The target is a BolA family transcriptional regulator from Alphaproteobacteria.

Target sequence: MNRIERIKKILFADFEPSRLDLKDHSFKHSGHNNFDGTGMTHLYLQIKSDKFKGKKLIEIHKMINSSIKIEYENGLHSLEIKIINY

Starting minibinder sequence: QTLKELYEEALGKVEKEDKLKVKSAVMEPYGLHVITLEDKNGNTYEVKFVPAYNELEFIGLSDEVQEKIRKELQ

Predicted structure:
Amino acid sequence: MNRIERIKKILFADFEPSRLDLKDHSFKHSGHNNFDGTGMTHLYLQIKSDKFKGKKLIEIHKMINSSIKIEYENGLHSLEIKIINY
Amino acid sequence: QTLKELYEEALGKVEKEDKLKVKSAVMEPYGLHVITLEDKNGNTYEVKFVPAYNELEFIGLSDEVQEKIRKELQ
């Protein structure tokens, strides 16, 4: 299971999103960290969840990043997040 | 936005009280993010974090400034 599939599984379990899209943008950063953009190191997430209602963006970002901490331990560098309908 | 960018925005609120501004924000290997702050005299300070751990490391900042930043980033 690749990193995107692992993250989607985690986010579905933790946040029960009504919308979830996760894309690999690592090609935009190919001069970063000795990789040529092939490691799913830079991801772009779009997500909608009722569990985010009433929360500040920083709190939502902390919740999401905390849920996938294992991926940062295993090579994820950056997660850009769009909270749908925020 | 990334969490780094949200921290940059929040740190901008602290800048006015302590005369610091965000000079740069870079990502180092293994997901370490480093935000560099600069005072009016050109001295630099750092706020470091890994997004997943919700913890901050401060380089050069006083305990009082550190507490203001932690409070703003709650």
């Amino acid at each position: 299971m690749n990193r995107i599939e692992r993250i989607k599984k985690i986010l579905f379990a933790d946040f029960e999103p009504s919308r979830l899209d996760l894309k690999d943008h690592s090609f935009k950063h190919s001069g970063h960290n000795n990789f040529d953009g092939t490691g799913m190191t830079h991801l772009y997430l779009q997500i909608k969840s009722d569990k985010f209602k009433g929360k500040k963006l920083i709190e939502i970002h902390k919740m999401i990043n905390s849920s996938i901490k294992i991926e940062y331990e295993n090579g994820l560098h950056s997660l850009e997040i769009k909270i749908i309908n925020y | 936005q990334t969490l780094k960018e949200l921290y940059e925005e929040a740190l901008g609120k602290v800048e006015k009280e302590d005369k610091l501004k965000v000079k740069s924000a870079v990502m180092e290997p293994y997901g370490l993010h480093v935000i560099t702050l600069e005072d009016k005299n050109g001295n630099t300070y750092e706020v470091k974090f890994v997004p997943a751990y919700n913890e901050l490391e401060f380089i050069g900042l006083s305990d009082e400034v550190q507490e203001k930043i932690r409070k703003e980033l709650q």

All structures and binding outcomes described here are computed; none has been measured.

The first variant combines Y30→Q and G31→T in a binder loop, and predicted binding is weaker. Neither it nor the starting design can be placed reliably on the target, so contacts cannot explain the difference. The starting design remains the parent, the best design so far and the basis for further changes.

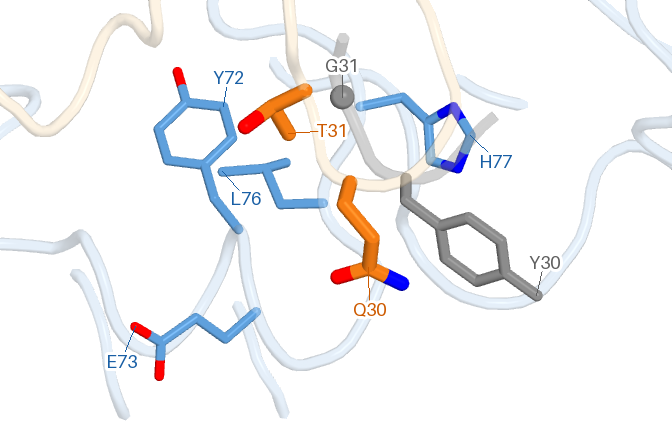
Y30→Q and G31→T near target Y72, E73, L76 and H77, with old side chains in gray, new ones in orange and target residues in blue. These views use one predicted model apiece and draw its polar contacts as dashes; only those that persist from model to model count as bonds in the text.

L73→V, in the binder's second helix, leaves predicted binding about the same. The valine is modelled against target I58, with a backbone hydrogen bond to target K62, but these contacts bring no clear advantage and the change is not kept.

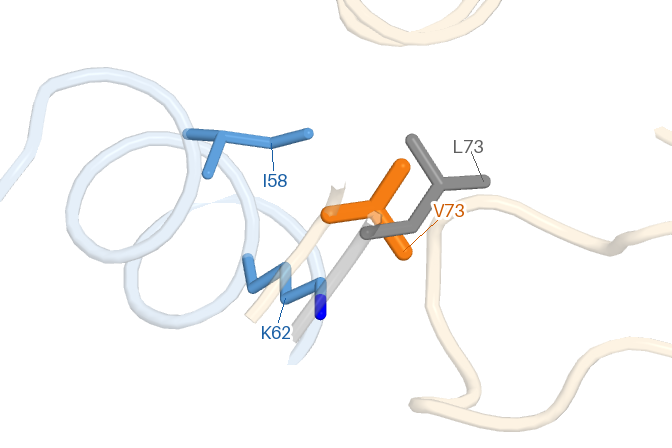
L73→V beside target I58 and K62.

Pairing Y7→F in the first helix with G31→D gives a predicted loss. One change removes a hydroxyl and the other puts a charge in the loop. With no dependable pose, neither can be singled out.

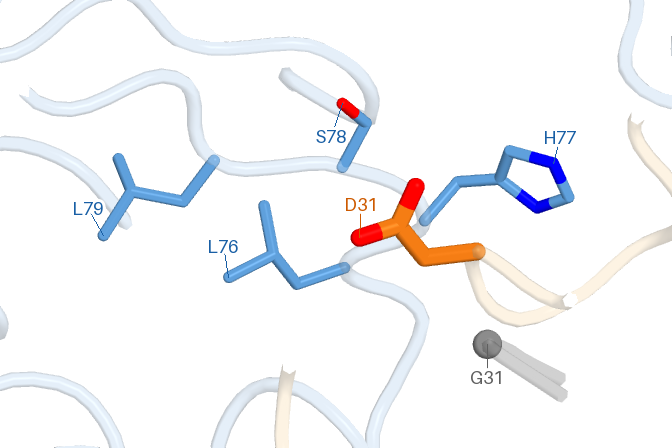
G31→D near target L76, H77, S78 and L79.

N54→D in the fourth strand and D63→P in the second helix together give a predicted gain, and this variant becomes the parent. Binder D54 lies against target K62 and forms a salt bridge with it, while binder P63 makes no lasting contact. The charge pair, unavailable to asparagine, is a plausible cause, although the changes are not tested separately.

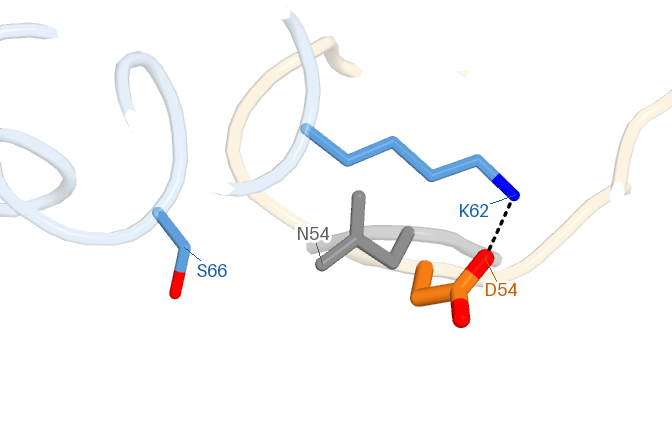
N54→D with target K62 and S66.

On this parent, L73→V again makes little difference to predicted binding. The backbone hydrogen bond to target K62 persists, and binder V73 and L3 both gain contact with target I58. The added packing yields no evident benefit, so leucine stays.

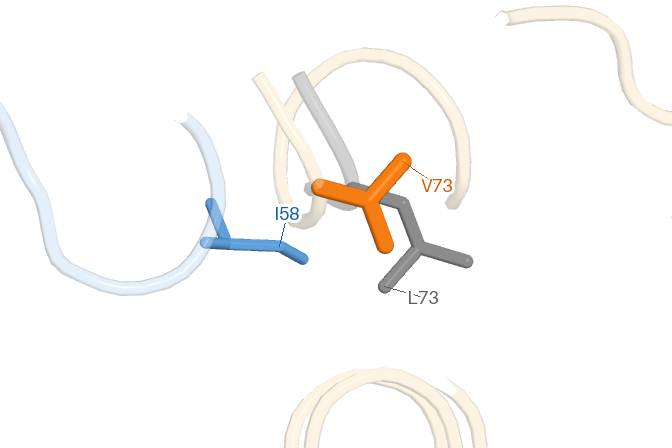
L73→V next to target I58.

With the loop changes G31→M and Y53→K, the binder is predicted to bind much more tightly, and both are carried forward. Glycine only grazed target L76 and H77, whereas methionine rests on target Y72. Binder position 53 gives up a hydrogen bond to target E73 and now just brushes target K69.

The pose also shifts. Binder Q1 trades a backbone hydrogen bond with target I81 for a bond to the backbone of target I83 and contact with target L57, and binder E9 bonds to the backbone of that leucine. Binder T2 and Y7 leave target E80 and K62, respectively. The predicted gain may reflect this reseating, and this variant alone cannot assign it to either change.

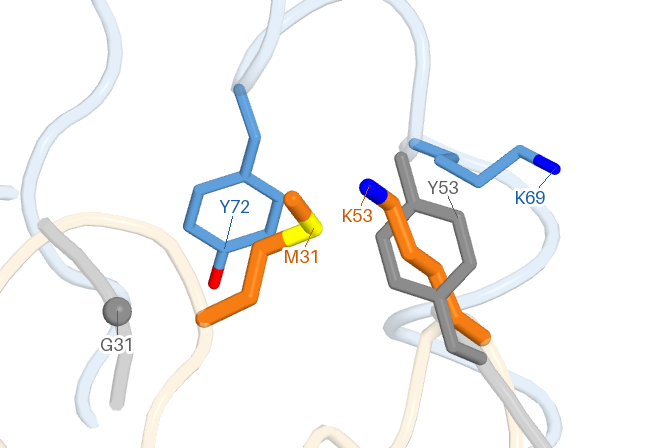
G31→M and Y53→K near target K69 and Y72, with the old binder superimposed on the new pose.

A52→S, in a binder loop, produces a large predicted loss. Alanine touches target N65 and K69, but serine retains only K69. The pose moves, returning binder Q1 to target I81 and undoing the newly acquired contacts of binder Q1 and E9 with target L57 and I83. In this parent, the added hydroxyl seems enough to upset the seating.

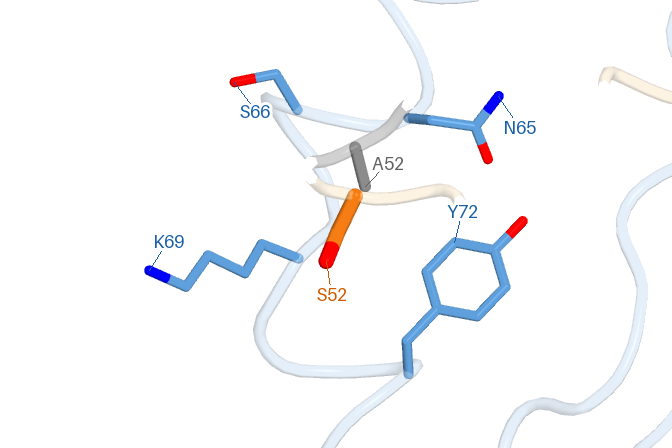
A52→S among target N65, S66, K69 and Y72.

When A52→S is joined by L73→I, predicted binding is again much weaker. Isoleucine preserves leucine's contacts with target I58 and K62, while serine again loses target N65. Binder E9 no longer packs against target L57 and Y86, and binder Y30 loses a hydrogen bond to target H77. Since serine alone suffices for a large predicted loss, the effect of isoleucine is unclear.

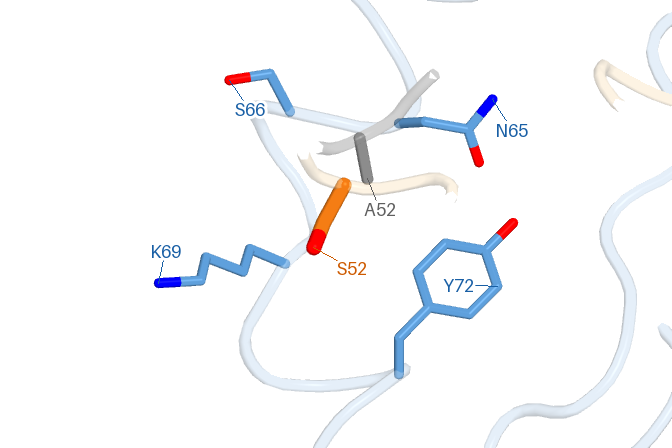
A52→S in the double variant, with target N65, S66, K69 and Y72.

The L73→M variant is predicted to bind far more weakly. The parent's leucine sits against target I58 and bonds through its backbone to target K62; with methionine, no reliable pose emerges. A longer, more flexible side chain may fit here less well than a branched one.

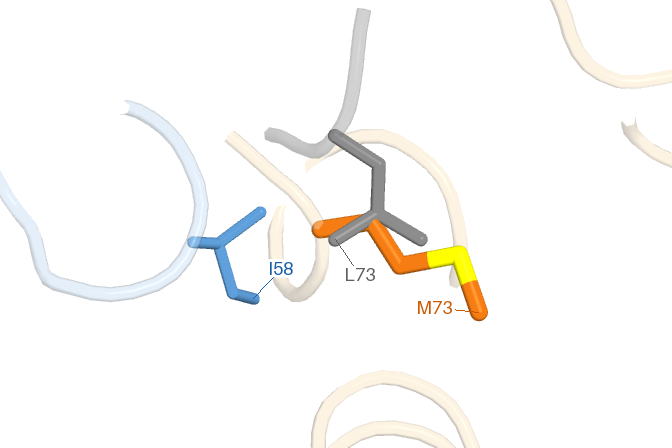
L73→M beside target I58.

E9→A in the first helix and F49→V in the third strand bring a large predicted loss. In the parent, the glutamate packs and hydrogen-bonds with target L57 and Y86, and the phenylalanine covers target I58 and K62. Neither smaller replacement holds a contact, and binder Y30, P51 and A52 also lose interactions. Shortened reach is a likely cause, though each change's share is unknown.

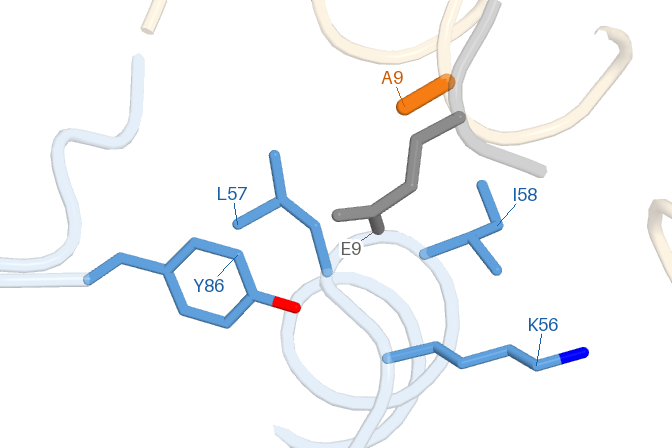
E9→A near target K56, L57, I58 and Y86.

Y30→I makes predicted binding much weaker. The tyrosine lies against target H77 and hydrogen-bonds with it, including from backbone to backbone, whereas the variant cannot be placed with confidence. Isoleucine lacks both ring and hydroxyl, and its branching near the backbone may disfavor the loop's shape.

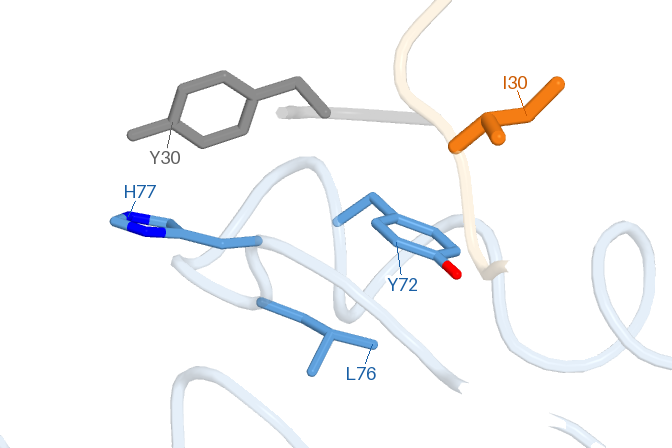
Y30→I near target Y72, L76 and H77, with the variant superimposed on the parent's pose.

K13→P, in the first helix, gives a predicted gain and enters the parent. Neither residue makes a steady contact with the target, so the contacts do not explain this result.

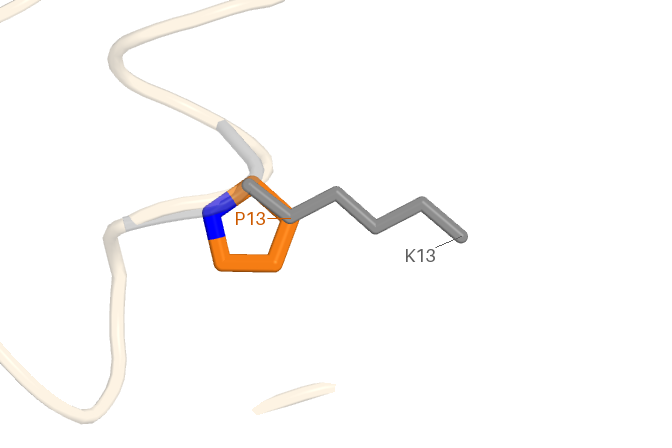
K13→P, with no target residue close enough to be drawn.

Combining M31→W with L73→E leads to a large predicted loss. The parent's contacts with target Y72, I58 and K62 give way to an uncertain pose. Tryptophan may be too bulky for the loop, and glutamate would place a charge beside the nonpolar target I58; either could be responsible.

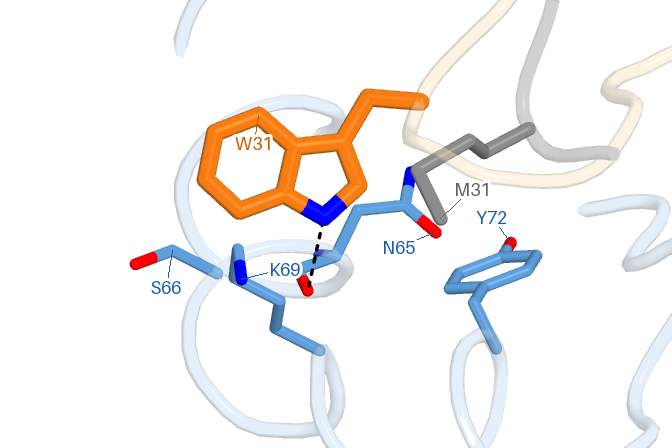
M31→W with target N65, S66, K69 and Y72.

M31→G restores the starting residue, and predicted binding is stronger. Methionine's contact with target Y72 is gone, but the backbones of binder G31 and Y30 now both bond to the backbone of target H77. Binder Y30 also meets target G75 and binder M27 reaches target E80, while binder E9 and F49 lose packing on target Y86 and I58, respectively.

Glycine's flexibility probably helps the backbones pair, and the change is kept. This also suggests, without isolating it, that Y53→K mattered more than methionine in their joint predicted gain.

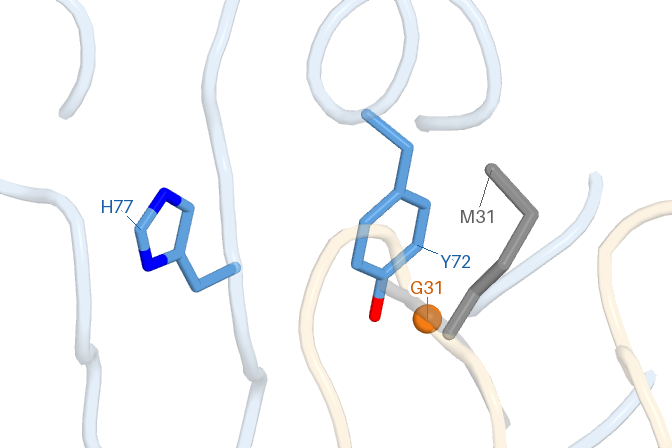
M31→G beside target Y72 and H77.

With E9→Q, predicted binding is essentially unchanged. Glutamate hydrogen-bonds to target Y86, whereas glutamine only skims target L57 and Y86, so that bond appears to contribute little in this parent. Glutamate is retained.

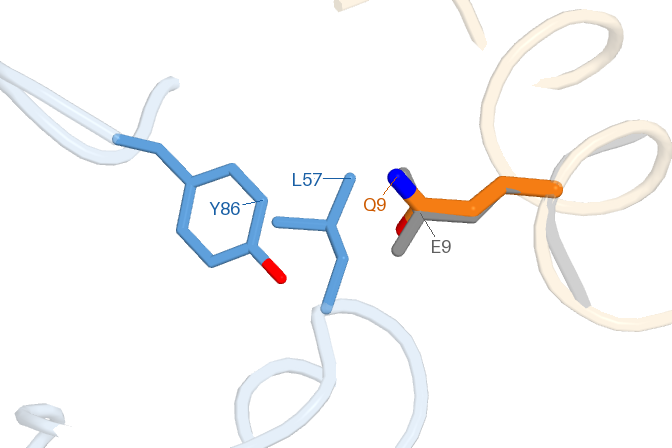
E9→Q with target L57 and Y86.

V65→L, in the second helix, yields neither a clear predicted gain nor a loss. Neither side chain engages the target consistently, and the parent stands.

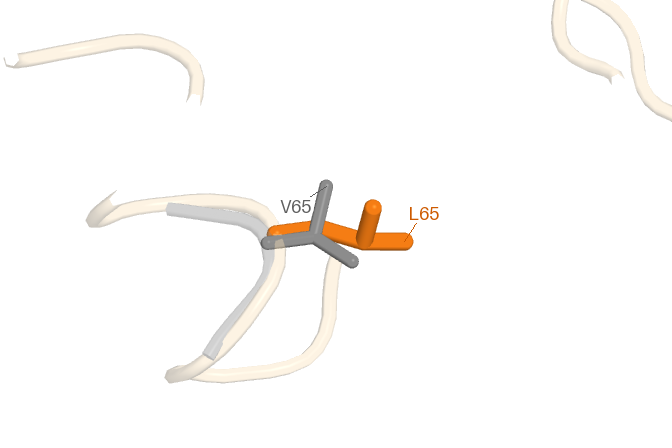
V65→L, with no target residue near enough to be shown.

A52→S, applied to the current parent, leaves predicted binding about level and is not adopted. This time serine keeps all of alanine's contacts, with target N65, K69 and Y72. The parent has since acquired P13 and regained G31, so tolerance of the hydroxyl seems to depend on the surrounding design.

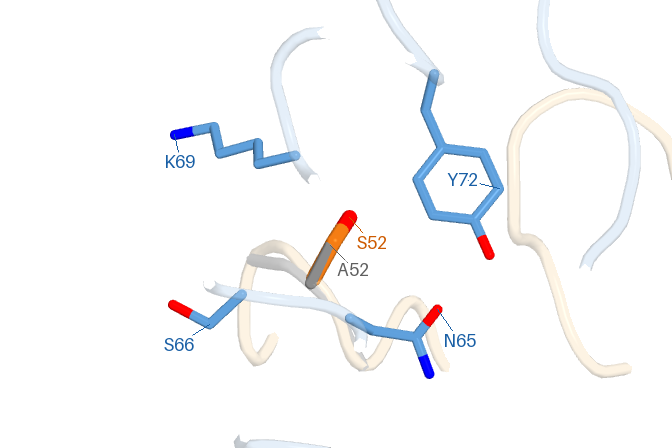
A52→S alongside target N65, S66, K69 and Y72.

The Y7→N variant is predicted to bind much more weakly. Tyrosine leans on target I58, and with asparagine the binder finds no dependable pose. A short polar side chain probably cannot replace the ring against this nonpolar surface.

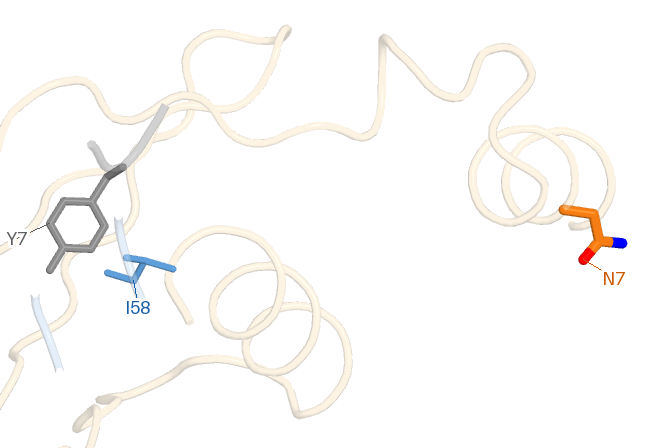
Y7→N near target I58, with the variant superimposed on the parent's pose.

The best design overall is the parent produced by M31→G. It differs from the start by K13→P, Y53→K, N54→D and D63→P, has a confidently modelled interface, and is predicted to bind far more tightly.

Final sequence: QTLKELYEEALGPVEKEDKLKVKSAVMEPYGLHVITLEDKNGNTYEVKFVPAKDELEFIGLSPEVQEKIRKELQ

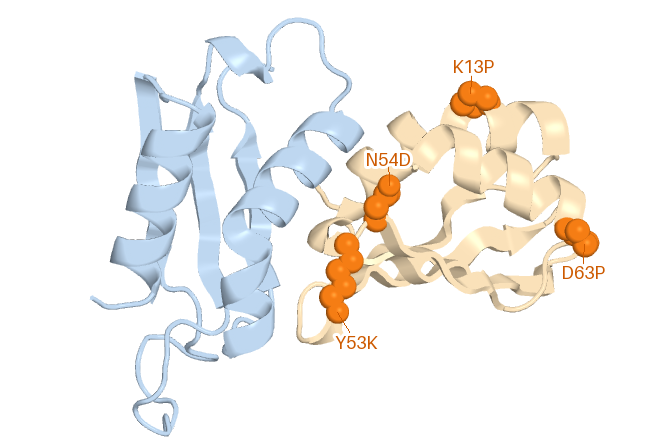
The final complex, with the target in pale blue, the binder in pale orange and side chains that differ from the start as orange spheres.

The predictions favor nonpolar cover around target L57 and I58, supplied mainly by binder L6, Y7, A10 and L73, with a ring at position 7 and a branched aliphatic side chain at 73. Target K62 is surrounded by binder F49 and P51, the backbone of binder residues 73 and 74, and an acidic side chain at 54. A small residue at binder position 52 fits against target N65, K69 and Y72. Binder Y30 and G31 pair their backbones with target H77, while binder M27 lies along target S78 to E80.

The predictions also favor keeping binder P13, K53 and P63, although none holds a firm contact and only P13 is tested alone. They argue against asparagine at binder position 7, isoleucine at 30, methionine at 73 and shrinking positions 9 and 49 together. Bulk at 31 and charge at 73 are also suspect, and alanine is safer than serine at 52.